# Minibinder substitutions against a Leptospira TetR-family regulator

Target, a putative TetR-family transcriptional regulator from Leptospira: MSLKPKEKILESSFALFREKGFQATGIAEILERAGAYKKTLYDHFKSKDDIGFEYLNYLSEQQRIVMLKVLGKANDLSDFIEKWVNFIVRNQRNTSRKDCPIALFSGEISHLNQFDTYRNRAVQHVLETVEFCILKFEPNLRSDLVKSLSYELYMSYLGGLRLYALTKDRKVIERMKSQMIHSAQRLIKA

Starting 64-residue minibinder: MLGDEIEKILAEKWKNTGLQNITERVFANKESREKALESFSKYSEEEIKAMSSSDVLRILAKAV

Backbone model:
């Protein structure tokens, strides 16, 4: 009984969204998992959509937490890229759903306009953290190059994880890391 | 500017952004807080409020 009711509902919802998807998860199922009453849920959330907004924020925060944790152990930007990708791939071994969680959720709710701003915000928060990681090792890199590199890294990350999920070919992960390191080398020298 | 004022300005401006978590982490460690505030103290309140996310991130990254 250490969690407040709102936190119990969020934790149960996030577990269900991760296990079976947002659309497939109903309010009744959330209440049962959380051990919560319907009134309690609606005291905190107007709808399942509000819980979905919290889920995007959570996914973005978790990705950012991982990047910052890896950053603390990395010796240079190439080492950071290697460690970051390896950590994500290792953590996905224990999940039924491969790929980037933000990309998976966003695809599922892509036709729901109420999520547009939240999706963009979640991605922008991650990109800002990527910029921070670049600047830790390259504090004098010109701002337009930092932004360009952050996009190249994240595009390769998303594309690589999706291709890995589709093929289950570990060579895709090595190609992904090589592409990211090459992008960094090219833009830092520019 | 006082260090607490700088921290308050950054927290308010970058509330609900990716910089919020980064700022909080930098300012939670005494050494990195001191380095960050030393850098920010060179600027006026108006200059700090006008900084881009890139400007702020550069200062914060240098402090760690």
């Amino acid at each position: 009984m250490s969690l407040k009711p709102k936190e119990k509902i969020l934790e149960s919802s996030f577990a269900l969204f991760r296990e079976k998807g947002f659309q497939a998860t109903g309010i009744a199922e959330i209440l049962e998992r959380a051990g919560a009453y319907k009134k309690t849920l609606y005291d905190h959330f107007k709808s399942k959509d509000d819980i979905g907004f919290e889920y995007l924020n959570y996914l973005s925060e978790q990705q950012r937490i991982v990047m910052l944790k890896v950053l603390g152990k990395a010796n240079d930007l190439s080492d950071f890229i290697e460690k970051w990708v390896n950590f994500i791939v290792r953590n996905q071994r224990n999940t039924s759903r491969k790929d980037c969680p933000i990309a998976l959720f966003s695809g599922e709710i892509s036709h729901l306009n109420q999520f547009d701003t939240y999706r963009n915000r979640a991605v922008q928060h991650v990109l800002e953290t990527v910029e921070f990681c670049i600047l830790k090792f390259e504090p004098n890199l010109r701002s337009d190059l930092v932004k360009s590199l952050s996009y190249e890294l994240y595009m390769s990350y998303l594309g690589g994880l999706r291709l890995y999920a589709l093929t289950k070919d570990r060579k895709v992960i090595e190609r992904m890391k090589s592409q990211m390191i090459h992008s960094a080398q090219r833009l830092i020298k520019a | 500017m006082l260090g607490d004022e700088i921290e308050k300005i950054l927290a308010e401006k970058w509330k609900n952004t990716g910089l919020q978590n980064i700022t909080e982490r930098v300012f939670a460690n005494k050494e990195s807080r001191e380095k960050a505030l030393e850098s920010f103290s060179k600027y006026s309140e108006e200059e700090i409020k006008a900084m881009s996310s890139s400007d702020v991130l550069r200062i914060l990254a240098k402090a760690v």

The site centers on the target helix carrying His125, Glu128, Phe132, Leu135 and Lys136. It extends to target Leu68 on another helix and along the loop from Pro139 toward Ser143. The binder meets this surface mainly with helix 2 (Gly18, Leu19, Ile22, Arg25) and helix 5 (Leu57, Arg58, Ala61), assisted by loop residues Asn16 and Val64.

Every structure here is predicted, and every binding outcome is inferred from those models rather than measured. Each round makes substitutions in the parent sequence, meaning the best binder so far.

## Helices 2 and 5 along the central target helix

Round 1 combines L57M and A61Y, and predicted binding is greatly reduced. In the parent, Leu57 rests against target Glu128 and Phe132, and Ala61 against target Phe132 and Leu135. The variant cannot be placed reliably, so its contacts are unknown. A tyrosine ring may be too large for the space alanine occupies, but the methionine could also contribute.

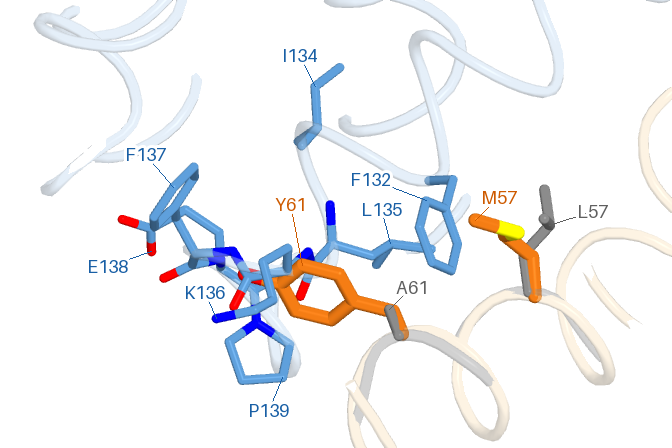
A61Y and L57M laid onto the parent's pose, with old side chains gray, new ones orange and target residues, including Phe132, Leu135 and Lys136, blue. The close-ups each come from a single predicted structure, whose polar contacts are dashed; some don't hold up in repeat predictions, and the text doesn't count them.

Round 2 makes K62Q in helix 5, and predicted affinity is higher. Lys62 has no consistent partner, whereas Gln62 hydrogen-bonds to the backbone of target Leu135 and Lys136 and lies against Pro139. Backbone carbonyls near the end of a helix are often free to accept hydrogen bonds, which may explain why an amide suits this spot. K62Q joins the parent sequence.

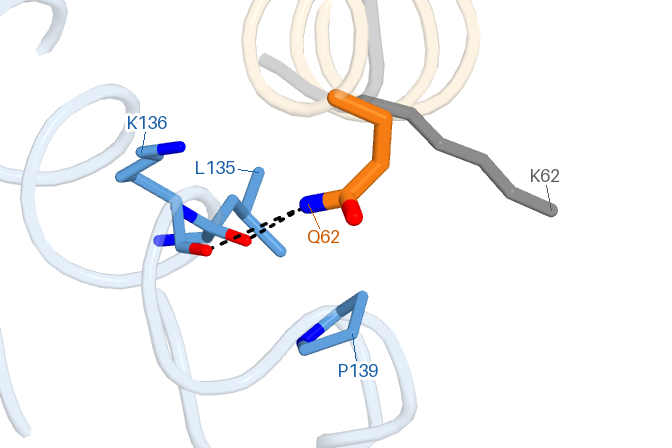
K62Q beside target Leu135, Lys136 and Pro139.

In round 3, L19F is predicted to destabilize the complex severely. Leu19, in helix 2, only grazes target Glu128 in the current parent, and Phe19 makes fuller contact with it. Elsewhere, binder Leu57 reaches target Leu135, but binder Leu60 leaves target Phe132. The larger ring may shift how the helices sit, so closer local packing need not help the whole interface.

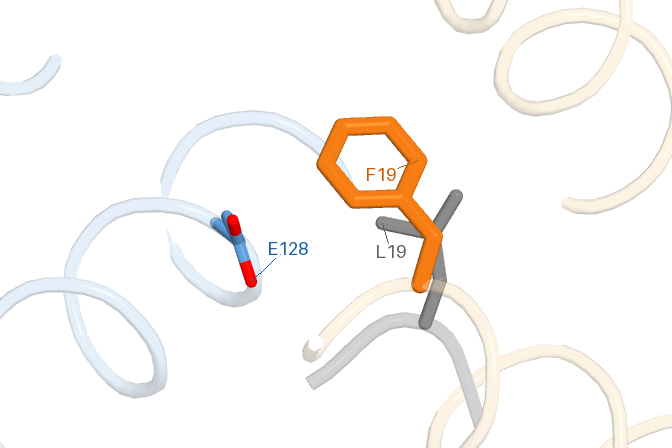
L19F next to target Glu128.

## The flanks at target Arg64 and Ser143

Round 4 pairs N21K with S54T, and predicted binding is greatly improved. On helix 2, Asn21 scarcely reaches target Arg64 and Leu68, while Lys21 lies against Arg64. On helix 5, the marginal contacts of Ser54 give way to Thr54 hydrogen bonds with target Glu131 and Lys147, plus packing against Ser143 and Val146. Binder Leu57 also gains contact with target Glu128 and Glu131.

Threonine keeps serine's hydroxyl and adds a methyl group, which plausibly fills space and orients that hydroxyl. Neither substitution is tested alone, so the gain belongs to the pair, and both carry forward.

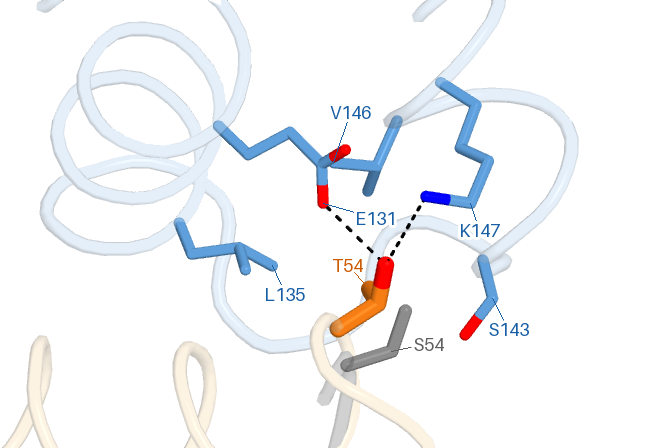
S54T among target Glu131, Leu135, Ser143, Val146 and Lys147.

With K21Y and L60W in round 5, predicted affinity is much lower. Tyr21 meets target Arg64 as lysine does, but Trp60 in helix 5 hardly reaches target Phe132, which Leu60 sits against. Binder Val26 also loses that ring, and binder Arg25 loses target Leu68, although binder Leu19 gains packing with target Glu128. One or both aromatics may be too bulky to let neighboring residues settle.

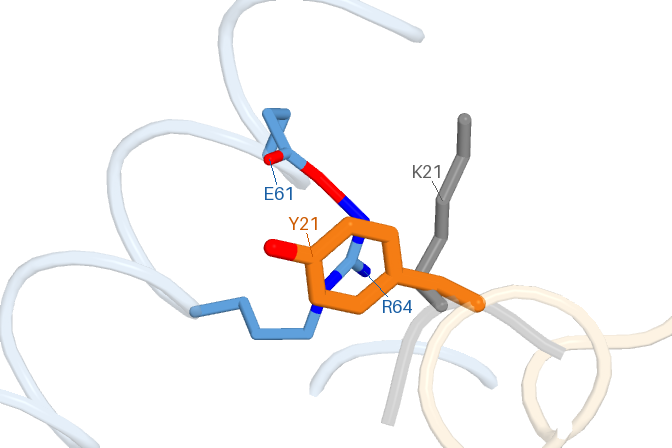
K21Y near target Glu61 and Arg64.

Round 6 introduces G18A and T54I, which sharply reduce predicted binding. The Gly18 backbone hydrogen-bonds to target His125 and Glu128, while Ala18 holds no lasting contact. Ile54 fits against target Glu131, Ser143, Val146 and Lys147 but has no hydroxyl to make threonine's hydrogen bonds.

Helix 2 also changes partners: binder Ile22 moves from target Phe132 to Glu128, binder Arg25 forms a salt bridge with that glutamate, and binder Lys21 leaves target Arg64. Either substitution could account for the loss.

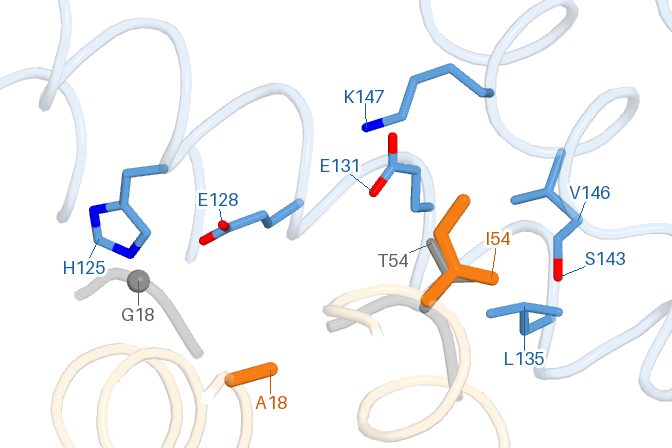
T54I and G18A with target residues including His125, Glu128, Glu131 and Lys147.

Round 7 tests R58L alone, and predicted affinity is far lower. Arg58 in helix 5 lies along target Leu135 and Pro139 and hydrogen-bonds to Ser143 and the backbone of Pro139 and Leu141. Leu58 keeps only the packing, and binder Thr54 also loses target Val146 and Lys147. The target loop appears to need the hydrogen bond donors of arginine's guanidinium group, which hydrophobic contact cannot replace.

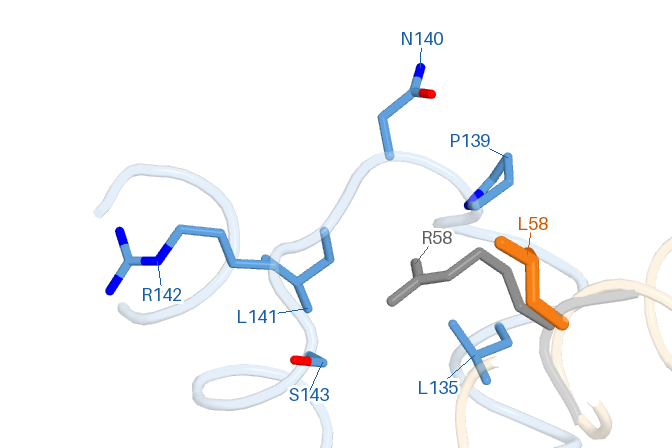
R58L facing target Leu135 and the stretch from Pro139 to Ser143.

## The loop leading into helix 2

N16G, in round 8, leaves predicted binding essentially unchanged. Both asparagine and glycine at this loop position only brush target Arg121 and His125, suggesting that the side chain adds little. The hydrogen bond from binder Thr54 to target Lys147 disappears without evident cost. The parent sequence stays as it is.

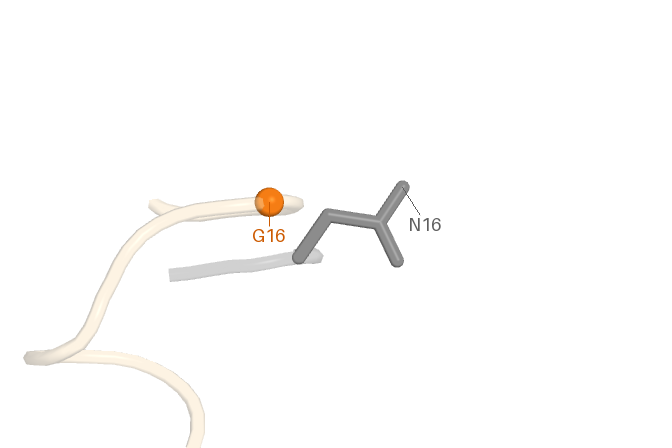
N16G, with no target residue near enough to be drawn.

Round 9 combines N16G with L19V, and the pair is predicted to stabilize the complex. In place of asparagine's faint contacts, Gly16 makes a backbone hydrogen bond to target His125. Val19 nestles against target Glu128, where Leu19 in this parent offers a backbone hydrogen bond.

Since N16G alone is neutral, the gain points to L19V, though it may depend on the glycine. Together with L19F, this suggests that position 19 prefers a compact side chain. Both substitutions enter the parent sequence.

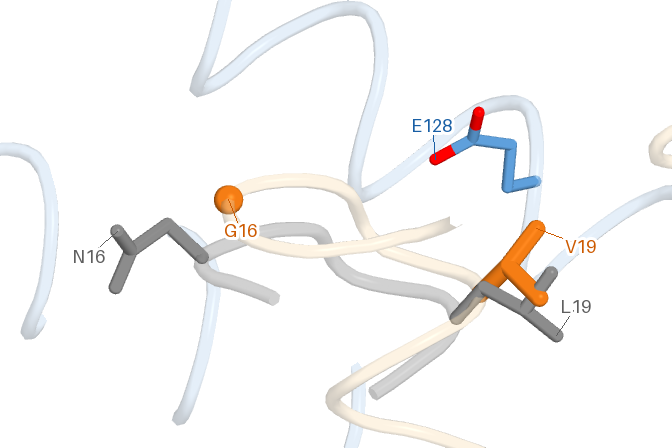
N16G and L19V with target Glu128.

## The patch around target Thr129 and Phe132

In round 10, I22M and R58L lower predicted affinity drastically. The parent's Ile22 covers target Thr129 and Phe132, while its Arg58 hydrogen-bonds to the target loop. No dependable bound arrangement emerges for the variant. R58L is already very damaging alone, so this round says little about methionine at position 22.

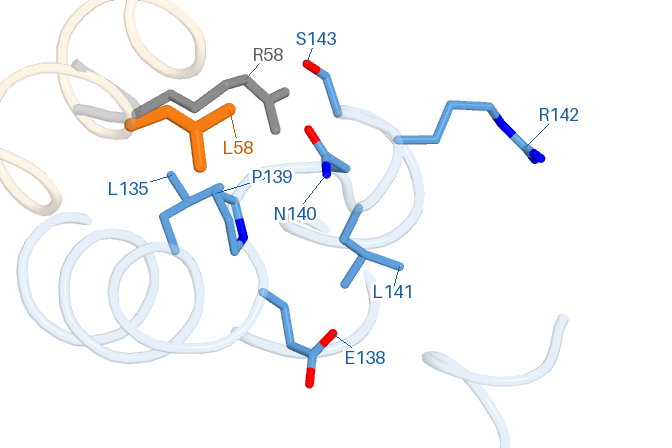
R58L superimposed on the parent's pose, near target Leu135, Pro139, Leu141 and Ser143.

Round 11 places V64E at the binder's C-terminus, and predicted binding is about the same. Glu64 gives up valine's packing against target Phe132 but retains the backbone hydrogen bond to Lys136, which needs no particular side chain. Binder Arg25 also loses its salt bridge to target Glu61. Both lost contacts seem dispensable here, and the parent keeps Val64.

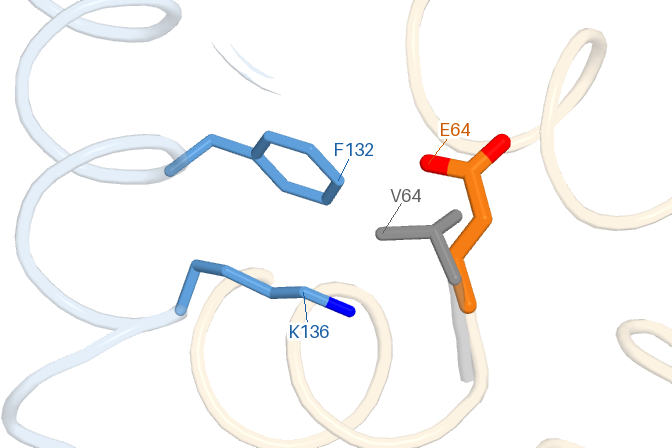
V64E alongside target Phe132 and Lys136.

Round 12 brings T17H and I22V, and predicted binding is reduced. His17, like Thr17, only skims target His125 and Glu128 from the binder's loop. Val22 keeps target Phe132 but no longer reaches Thr129, and binder Val19 trades packing against target Glu128 for a backbone hydrogen bond. Valine is one carbon smaller than isoleucine and may underfill the patch, though an effect of His17 cannot be excluded.

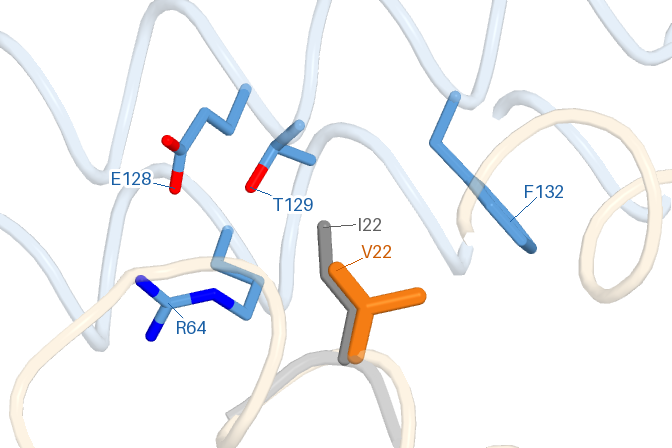
I22V amid target Arg64, Glu128, Thr129 and Phe132.

G18L, the sole substitution in round 13, is predicted to destabilize the complex strongly. Leu18 adds packing against target Arg64, Glu128 and Thr129 and keeps the backbone hydrogen bond to Glu128, but loses glycine's bond to His125. Binder Val19, Lys21 and Ile22 lose their packing with target Glu128, Arg64 and Thr129, respectively, and binder Lys21 instead forms a salt bridge with target Glu61.

Leucine thus takes over its neighbors' partners. Glycine probably allows helix 2 a close approach that a side chain obstructs, a reading that also fits the variant containing G18A.

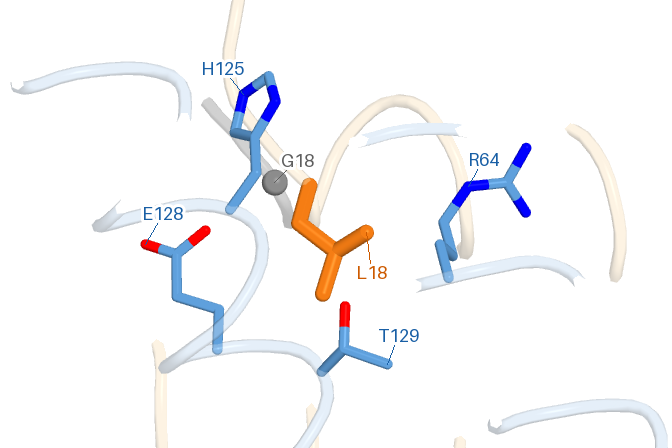
G18L with target Arg64, His125, Glu128 and Thr129.

For V26R with T54S in round 14, predicted affinity is much lower. In the parent, Val26 in helix 2 touches target Phe132, while binder Thr54 hydrogen-bonds to target Glu131 and rests on Ser143 and Val146. The variant's placement is too uncertain to assign contacts. A long, charged residue at a hydrophobic patch and the removal of threonine's methyl group are both plausible causes.

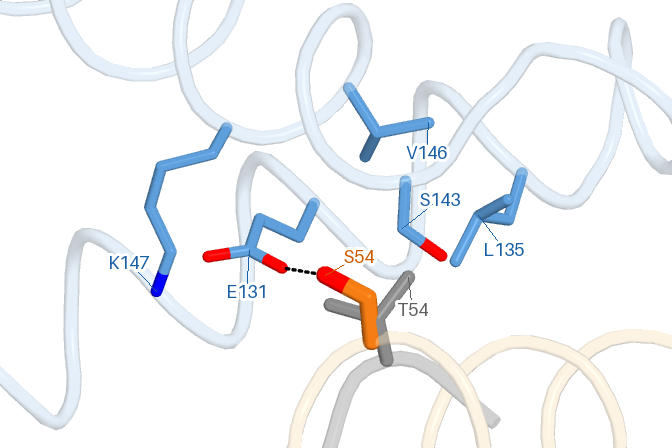
T54S near target Glu131, Leu135, Ser143, Val146 and Lys147.

## Helix 5 and the C-terminus

Round 15 makes D55H, with no appreciable change in predicted binding. Asp55 has only a glancing contact with target Ser143, and His55 finds no regular partner. The position seems peripheral enough to lose its negative charge without consequence. The substitution is not carried forward.

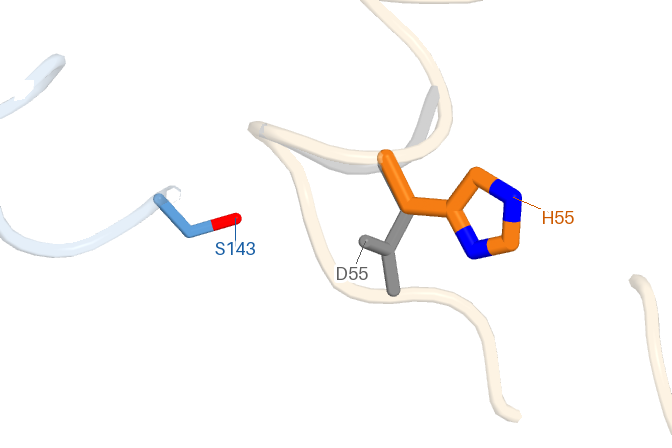
D55H beside target Ser143.

In round 16, D55K and L60F reduce predicted binding. Lys55, like histidine there, makes no sustained contact, and Phe60 meets target Phe132 as leucine does. The losses appear on helix 2, where binder Ile22, Arg25 and Val26 part from target Thr129, Glu61 and Phe132, respectively. Binder Val26 also loses its contact in the variant containing L60W, so an aromatic at position 60 may crowd the neighboring helix, although neither round isolates that effect.

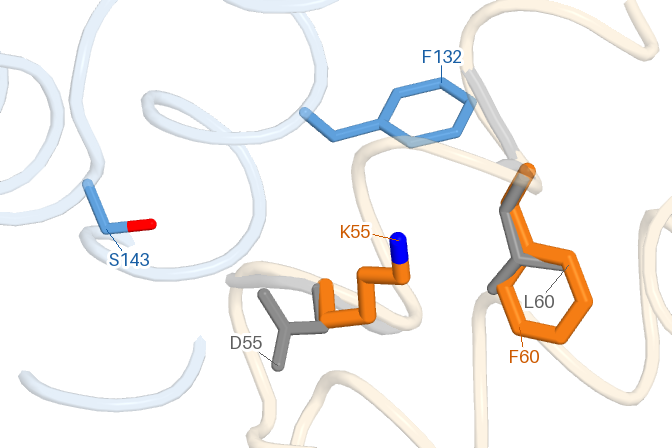
L60F and D55K with target Phe132 and Ser143.

Round 17 couples L57I with V64K, and predicted binding is greatly reduced. Ile57 retains leucine's contacts with target Glu128, Glu131 and Phe132 and adds Leu135. Lys64 keeps the backbone hydrogen bond to target Lys136 but loses Phe132. Binder Ile22, Leu60 and Ala61 also separate from target Thr129, Phe132 and Lys136, respectively.

Isoleucine branches close to the backbone and may disturb how helix 5 sits, while the new lysine may be repelled by target Lys136. The neutral V64E result suggests that losing valine's packing is not enough to explain the drop.

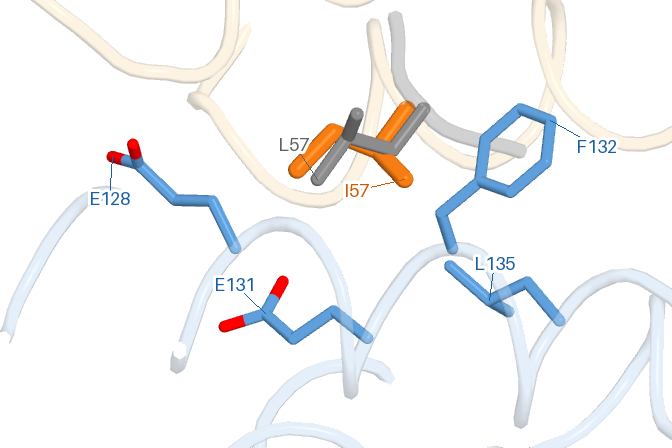
L57I against target Glu128, Glu131, Phe132 and Leu135.

## The whole interface

The best design carries N16G, L19V, N21K, S54T and K62Q. Its predicted binding is greatly improved over the starting design, and its interface is modelled with confidence.

Final sequence: MLGDEIEKILAEKWKGTGVQKITERVFANKESREKALESFSKYSEEEIKAMSSTDVLRILAQAV

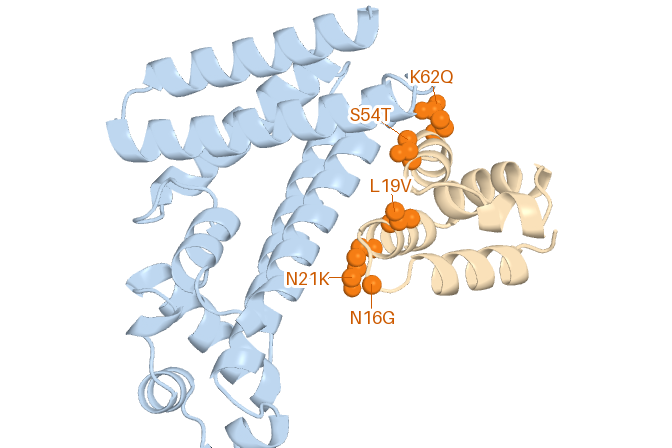
The whole final complex, with the target pale blue, the binder pale orange and side chains that differ from the start as orange spheres.

The predictions favor a binder that surrounds target Phe132 with small to medium aliphatic side chains: Ile22, Val26, Leu57, Leu60 and Ala61. Beside target His125 and Glu128, they favor a close backbone approach through binder Gly18, with compact Val19 accompanied by Gly16.

Around this center, the models prefer specific polar groups. Binder Arg58 hydrogen-bonds to the target loop, and binder Gln62 to the backbone of target Leu135 and Lys136; each is supported by a single substitution. Binder Thr54 at target Glu131 and binder Lys21 at target Arg64 are supported as a pair. The edges are more permissive, tolerating histidine at binder position 55 and glutamate at 64.

For predicted affinity, the clearest things to avoid are leucine at binder position 18 or 58 and phenylalanine at 19. Aromatics at 21, 60 or 61, arginine at 26, lysine at 64 and replacements for Ile22, Thr54 or Leu57 are suspect, but only on evidence from paired substitutions. Overall, the predictions favor side chains that add a contact while leaving the surrounding packing in place.